# Mutating a nanobody against a spider CHCHD7

A lone tryptophan sits on a helix of coiled-coil-helix-coiled-coil-helix domain-containing protein 7 (CHCHD7) from Entelegynae spiders, on a surface that mixes arginines with leucines and aromatic rings. That surface was the site for a 125-residue nanobody.

Target sequence: MTTNFHQISNSEKFDEAKAQFKERVIRLNPCHKERDLSLNCLDEYYYARDKCQPYFDNYNNCRRFWGFVTKQRRKEGIKPHLPEPEDRDKVKAQYLPRYKP

Starting nanobody: EVQLVESGGGLVQPGGSLRLSCAASRFLLFLFDMYWVRQAPGKGLEWVSEIEPLDGTTKYPDSVKGRFTISRDNAKNTLYLQMNSLRPEDTAVYYCAASEFDFGDDPSDIEFLYRGQGTLVTVSS

The predicted pose of the binder on its target:
Amino acid sequence: MTTNFHQISNSEKFDEAKAQFKERVIRLNPCHKERDLSLNCLDEYYYARDKCQPYFDNYNNCRRFWGFVTKQRRKEGIKPHLPEPEDRDKVKAQYLPRYKP
Amino acid sequence: EVQLVESGGGLVQPGGSLRLSCAASRFLLFLFDMYWVRQAPGKGLEWVSEIEPLDGTTKYPDSVKGRFTISRDNAKNTLYLQMNSLRPEDTAVYYCAASEFDFGDDPSDIEFLYRGQGTLVTVSS
């Protein structure tokens, strides 16, 4: 059996990529919890989408709110357009009164 | 582990059509921003279509708008790209890719979580 360096290198890159992936998910998706709740509902009820529609709606509402926030910050010249995770509670409180879904 | 597997590439003449498929496993396409991106020989990646999670709003750059159509079959967990009126400049390796979130910023800023190995499309006389 031949072990090549590519397999060893891929294993180390895979573990590092998994750690970076989790950080990227939290940084990139302010609605990752809402997505996970939707996944959990689908797992519980298989493909019965009508039973999970409130979770999908919640996930969509979250995405549309943060879409509104990033659009406003881009217009205002505030960077980053999507706030870092530690700032999101404050930014949410700032923009929620202005949001008209 | 997550796998995205593209297929449907090939050789086609200018003006022709192709339909690309991307089968996903251990990954529910329905809940992610999904993209088709392409890389022409010696060039960088260029996005050519996007479909949003859930309600499935689609977006296209001007270079392909009206010619390409992205779609998703949630039951088969498969992403599609219908390419019509193909031109030689559409020659590229096409990849399906996933992102967690798209706020409508310039697609060049999009960070992809997963990408397939690609399928080659050659448009030539």

Each step applied one or two script-chosen mutations to the current lead, the best design up to that point. Residues are numbered sequentially along each chain, not by an antibody scheme. All structures and binding effects here are computed predictions, and none was measured in an experiment.

## Step 1: L31E and E111R

The pair L31E and E111R ranked far below the starting design. In CDR1, L31 had rested against target R35, L39 and Y59, while E111 in CDR3 had formed salt bridges with target R24 and R27. The variant could not be placed reliably on the target. Putting a charge in a greasy patch and facing arginines with another arginine were both plausible causes, but this step could not separate them.

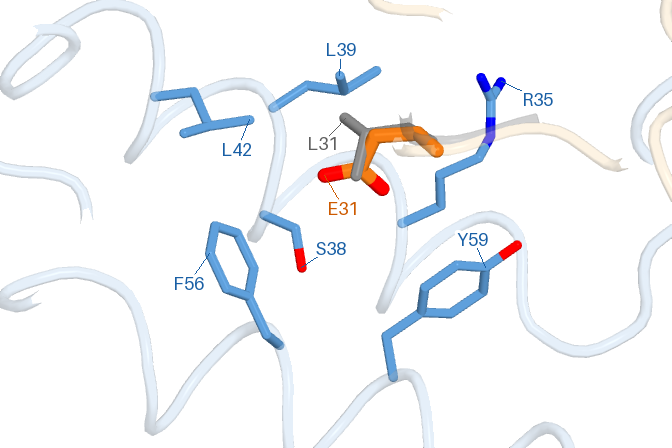
L31E, with the old side chain in gray, the new one in orange, and target residues including R35, L39 and Y59 in blue. Throughout, dashed lines are the polar contacts of just the one model drawn; the description keeps to bonds found in a majority of the models.

## Step 2: E100Y

E100Y ranked about level with the starting design and was not kept. The CDR3 glutamate had touched target V25, hydrogen-bonded to N29 and paired with the charge of R35. Tyrosine gave up those polar bonds but lay against V25 and R35, so its ring may have compensated for them.

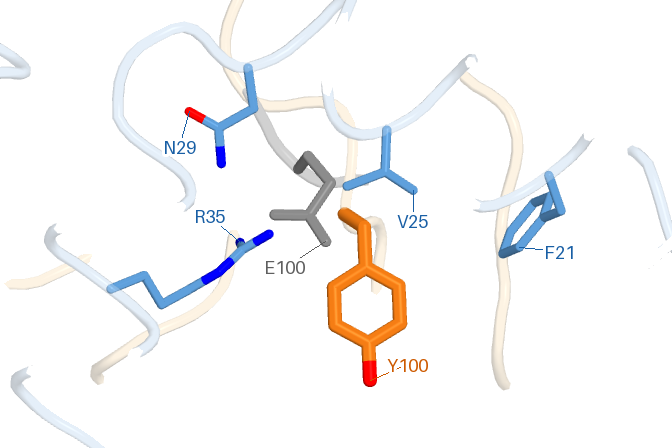
E100Y beside target F21, V25, N29 and R35.

## Step 3: F112Y

F112Y scored above the starting design and became the current lead. The backbone of this CDR3 residue had hydrogen-bonded to target R24, whereas the tyrosine made no consistent contact. Its binder neighbor E111 gained packing against R24. The benefit may therefore have been indirect, since the tyrosine's own contacts did not explain it.

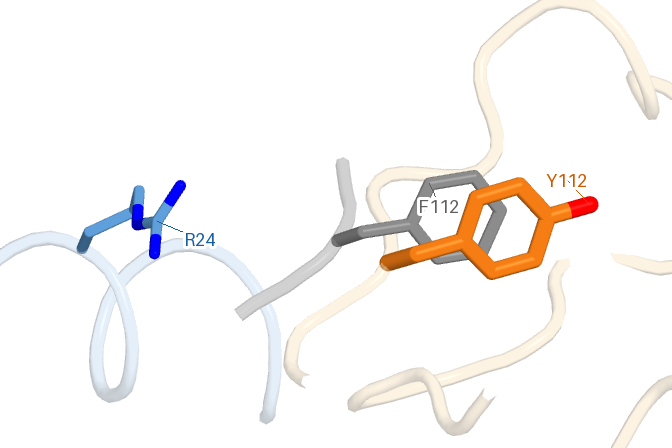
F112Y near target R24.

## Step 4: L54T

Predicted affinity was lower with L54T, which was dropped. The CDR2 leucine had fitted against target F56, Y59 and N60. Threonine still touched F56 and made a hydrogen bond to N60, but lost Y59. The new bond apparently did not repay the loss of nonpolar surface against the aromatic rings.

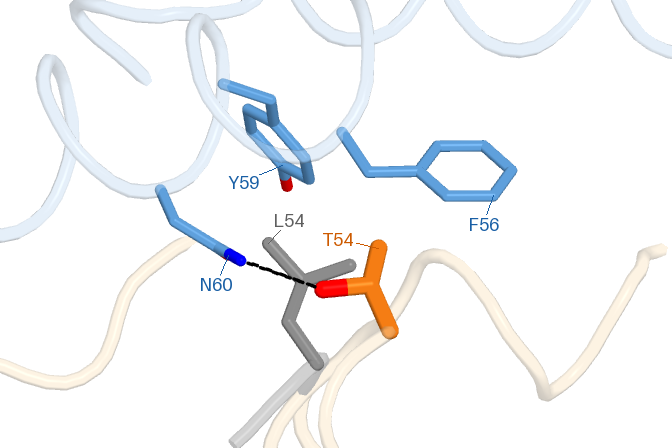
L54T with target F56, Y59 and N60.

## Step 5: F30V

F30V ranked far worse than the current lead. The CDR1 phenylalanine had leaned on target F56, and valine found no lasting partner, probably because it was too short to replace a contact between rings. Elsewhere, binder L28 picked up target L39, but binder E100 and E111 both lost touch with the target's own L28.

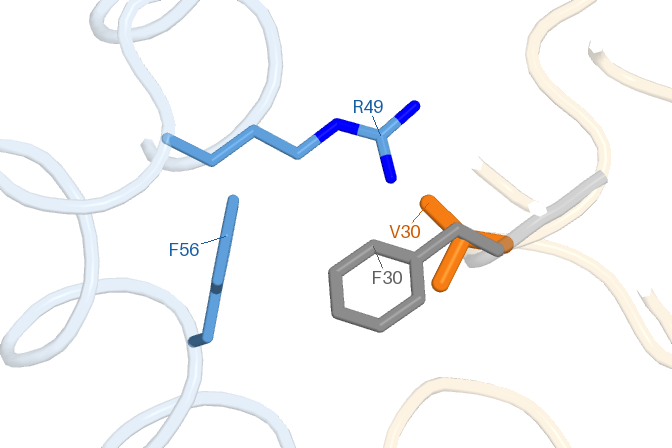
F30V near target R49 and F56.

## Step 6: L54Y and F103V

Together, L54Y and F103V scored far below the current lead. Binder Y54 hydrogen-bonded to target Q53 and D57 and still met F56 and N60, but no longer Y59. In CDR3, V103 kept target L82, lost T70 and made a backbone hydrogen bond to R74. Added hydrogen bonds did not rescue the design, though neither mutation could be blamed alone.

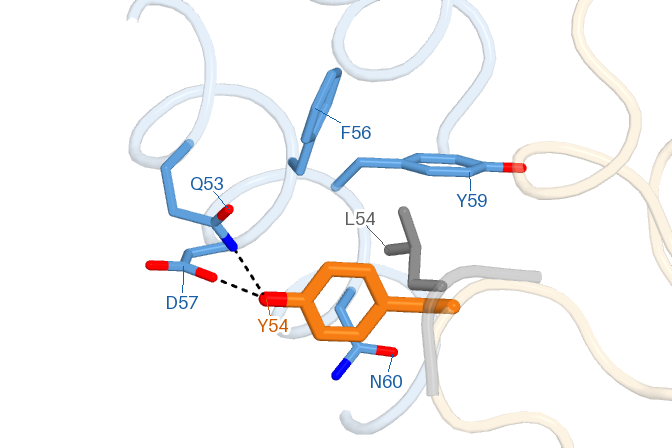
L54Y among target Q53, F56, D57, Y59 and N60.

## Step 7: L31D

L31D was predicted to destabilize the complex severely. The leucine had nestled among target R35, L39 and Y59, with its backbone hydrogen-bonded to Y59, and the aspartate variant had no dependable binding position. A nearby arginine might seem to invite an acid, but this spot probably needed a nonpolar group, since shielding a carboxylate from water is costly.

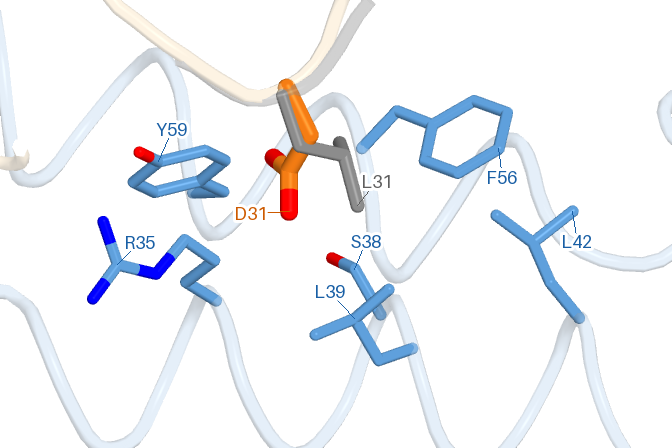
L31D, with the variant laid onto the earlier design's pose, beside target R35, L39 and Y59.

## Step 8: L31I

L31I ranked lower than the current lead, so leucine stayed. Isoleucine preserved the contacts with target R35, L39 and Y59, but the backbone hydrogen bond to Y59 disappeared. Branching closer to the main chain may have disturbed the local fit. A new contact between binder R115 and target F5 did not make up the difference.

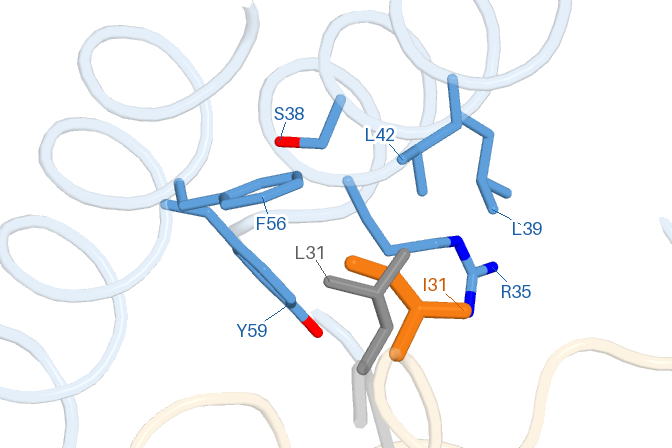
L31I surrounded by target R35, L39, L42 and Y59.

## Step 9: F30Y

With F30Y, the design scored below the current lead. Tyrosine maintained the contact with target F56 and added one with R49, so the contacts did not explain the decline. One possibility is that the hydroxyl lost access to water without finding a bonding partner.

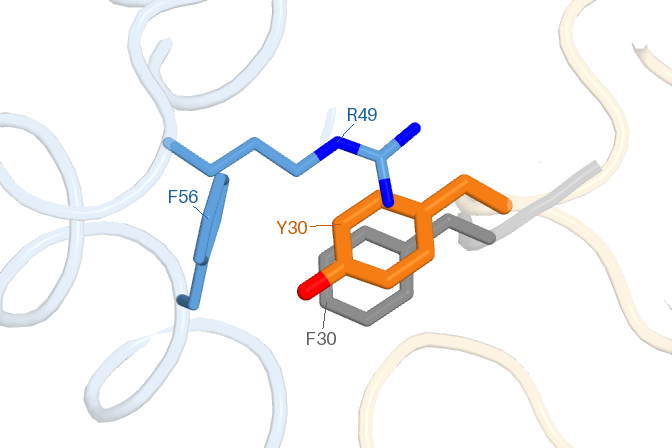
F30Y beside target R49 and F56.

## Step 10: E111D

E111D left predicted affinity about the same and was not adopted. Aspartate retained the salt bridge to target R24 and the contact with target L28, losing only the packing along R24. In this setting, keeping the negative charge seemed to matter more than side-chain length.

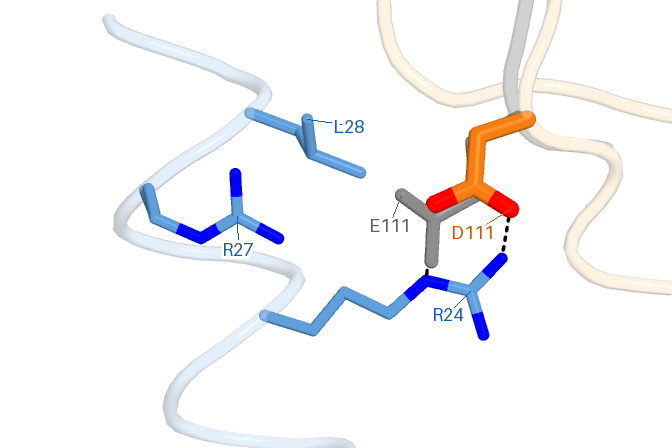
E111D with target R24, R27 and L28.

## Step 11: F101H and D106E

The CDR3 pair F101H and D106E ranked about even with the current lead, which stayed in place. F101 had only grazed a stretch of the target including L28, P30 and W66, and histidine brushed just that leucine. Binder D106 had skimmed target R74, while glutamate made no persistent contact. Both original residues were loosely engaged in this lead, which may be why little changed.

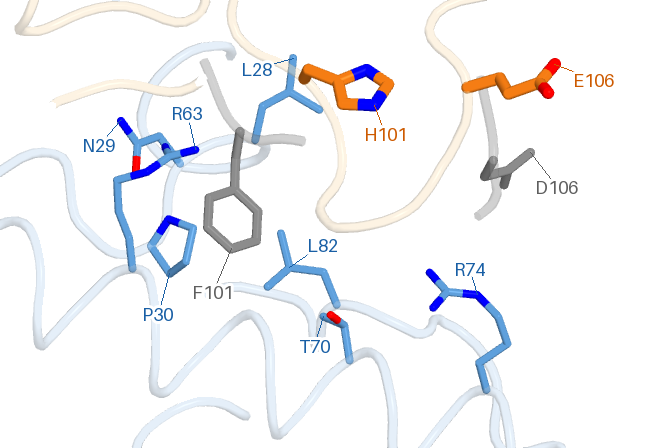
F101H and D106E near target residues including L28, P30, R63 and R74.

## Step 12: F32L and L54K

Predicted affinity was far lower with F32L and L54K. Binder residue 32 switched from target R35 to Y59, and the lysine held none of the contacts that L54 had made with target F56, Y59 and N60. The nanobody also moved, and its L31 lost both target R35 and the hydrogen bond to Y59. A charged side chain probably suited the aromatic patch poorly, although F32L may have contributed.

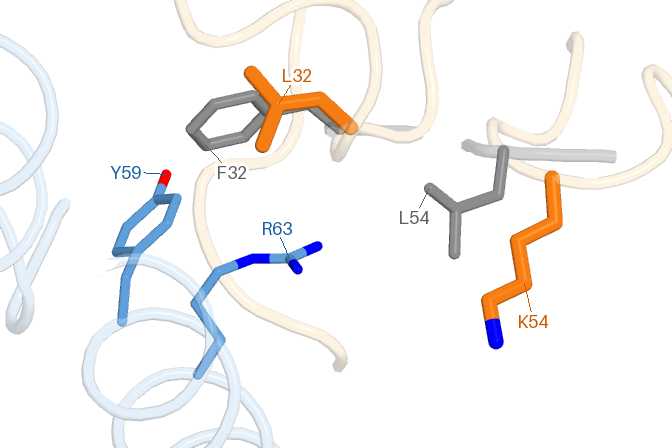
L54K and F32L near target Y59 and R63, with the old binder laid onto the new pose.

## Step 13: E100D

E100D ranked worse than the current lead. Aspartate kept the salt bridge to target R35 and still touched N29, but lost the hydrogen bonds to N29 and the contacts with target V25 and L28. Since tyrosine had been tolerated here without any charge, reach seemed the likelier requirement: glutamate and tyrosine both extended to V25, and aspartate did not.

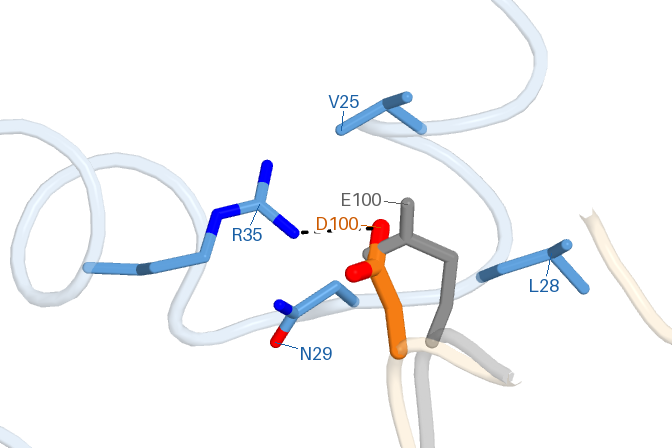
E100D beside target V25, L28, N29 and R35.

## Step 14: P53Y

P53Y scored far below the current lead. The CDR2 proline had sat against target R63, and tyrosine added contacts with Y59 and N60, including a hydrogen bond to N60. However, the nanobody settled differently, with its L54 pulled off target F56 and Y59 and its L31 off target R35. The bulky ring appeared to gain its contacts at the expense of both leucines.

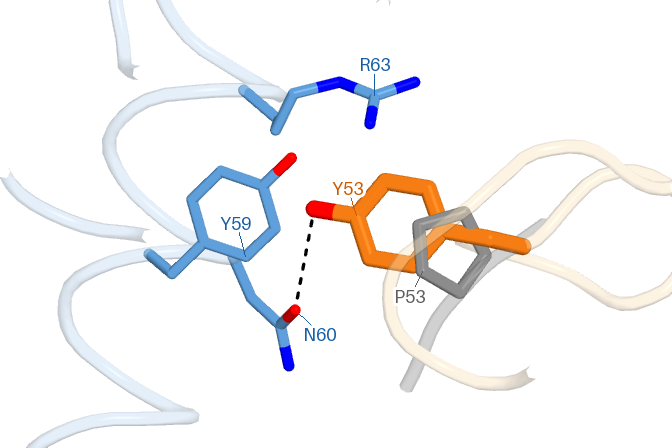
P53Y with target Y59, N60 and R63.

## Step 15: D55E and L113I

The combination of D55E and L113I was predicted to stabilize the complex, and both joined F112Y in the current lead. In CDR2, glutamate preserved the salt bridge to target R64. In CDR3, residue 113 exchanged target F21 for R24. A longer acid might have eased the geometry of the charge pair, or isoleucine might have fitted well along the arginine's carbon chain, but neither was tested alone.

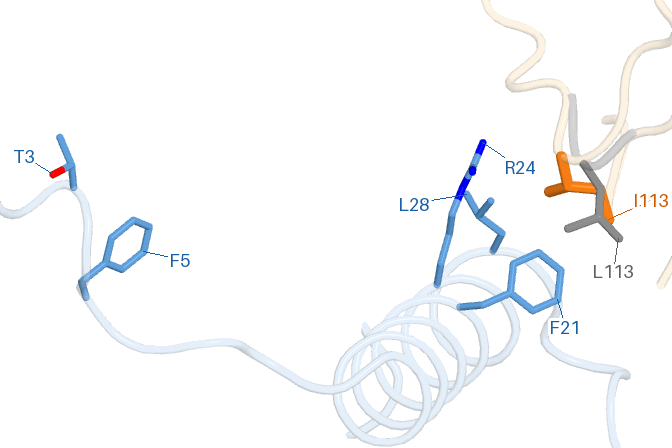
L113I near target residues including F21, R24 and L28.

## Step 16: L54F

L54F scored about the same as the current lead and was not carried forward. Phenylalanine covered target F56, Y59 and N60, as leucine had, and also reached R63. The nanobody repositioned, so that its L28 gained target L42, R49 and F56, while its F30 lost R49 and its L31 lost R35 and L39. These gains and losses may have roughly cancelled.

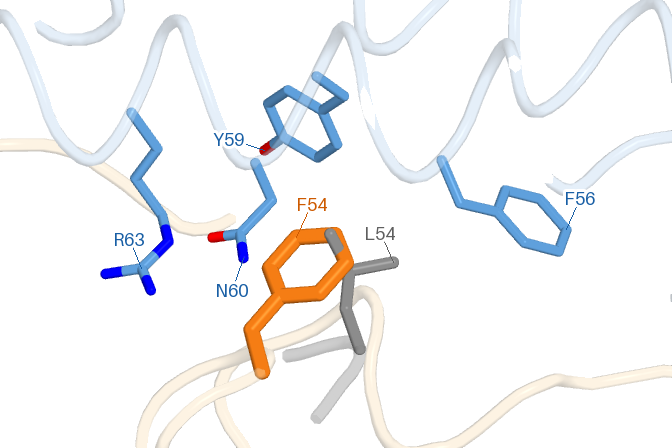
L54F among target F56, Y59, N60 and R63.

## Step 17: F103G

F103G ranked higher and entered the current lead. The phenylalanine had rested on target T70, and glycine instead hydrogen-bonded to T70 through its backbone. Target R63 also changed salt-bridge partners, from binder D33 to E52. Glycine allows backbone shapes that other residues resist, so removing the ring may have let CDR3 approach the helix more comfortably.

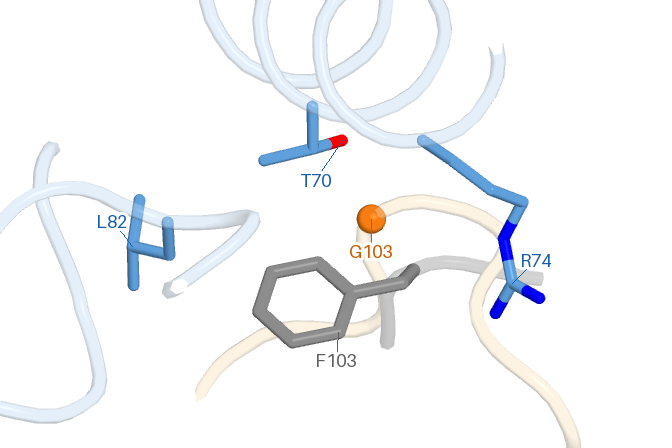
F103G beside target T70, R74 and L82.

## Step 18: L54F and E111D

Combined, L54F and E111D ranked lower than the current lead and were discarded. Binder F54 kept target F56, Y59 and N60. Binder D111 paired with target R24 but not R27, whereas glutamate had reached both in this lead. The backbone hydrogen bond from binder Y112 to R24 also vanished, and target R63 returned from binder E52 to D33. Each mutation had been neutral in an earlier lead, so the cost could have come from their combination or from the changed background.

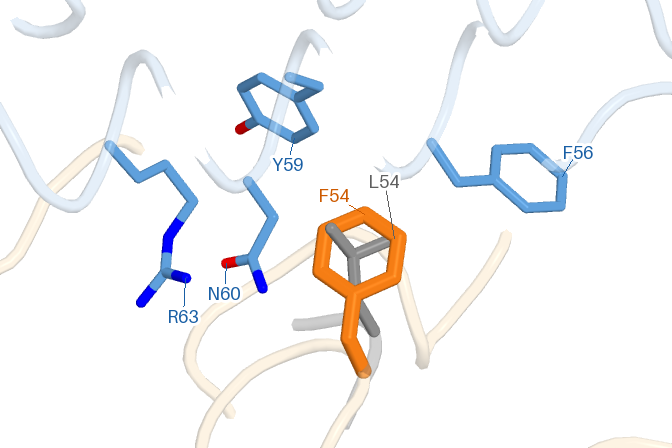
L54F with target F56, Y59, N60 and R63.

## The final design: D55E, F103G, F112Y and L113I

The best design overall was the lead from step 17. It ranked far above the starting nanobody, and its interface was predicted with moderate confidence.

Final nanobody: EVQLVESGGGLVQPGGSLRLSCAASRFLLFLFDMYWVRQAPGKGLEWVSEIEPLEGTTKYPDSVKGRFTISRDNAKNTLYLQMNSLRPEDTAVYYCAASEFDGGDDPSDIEYIYRGQGTLVTVSS

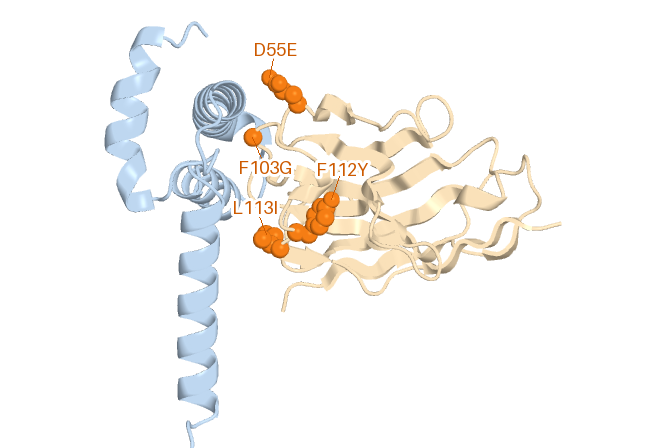
The whole final complex, with the target in pale blue, the binder in pale orange and the side chains that differ from the start as orange spheres.

## What this target wants from a binder

The predictions favored nonpolar side chains over target L39, F56 and Y59. That meant phenylalanine at binder position 30, leucine at 31 with its backbone bonded to Y59, and leucine at 54, where phenylalanine at best tied. Beside them, a compact proline at 53 was preferred to tyrosine.

Around that patch, the favored design met the target's arginines with acids: binder E52 with R63, E55 with R64, E100 with R35, D105 with R74, and E111 with R24 and R27. Not all of these pairs were tested, and position 100 seemed to need reach toward target V25 more than charge. The predictions also favored glycine at binder position 103 and tyrosine at 112, both engaging the target through their backbones in the final model, along with I113 when paired with E55.

They argued against an acid at binder position 31, a small side chain at 30, a polar replacement at 54, a shortened acid at 100 and a bulky ring at 53. Against this target, new hydrogen bonds were a poor predicted trade whenever the design gave up packing against F56 or Y59.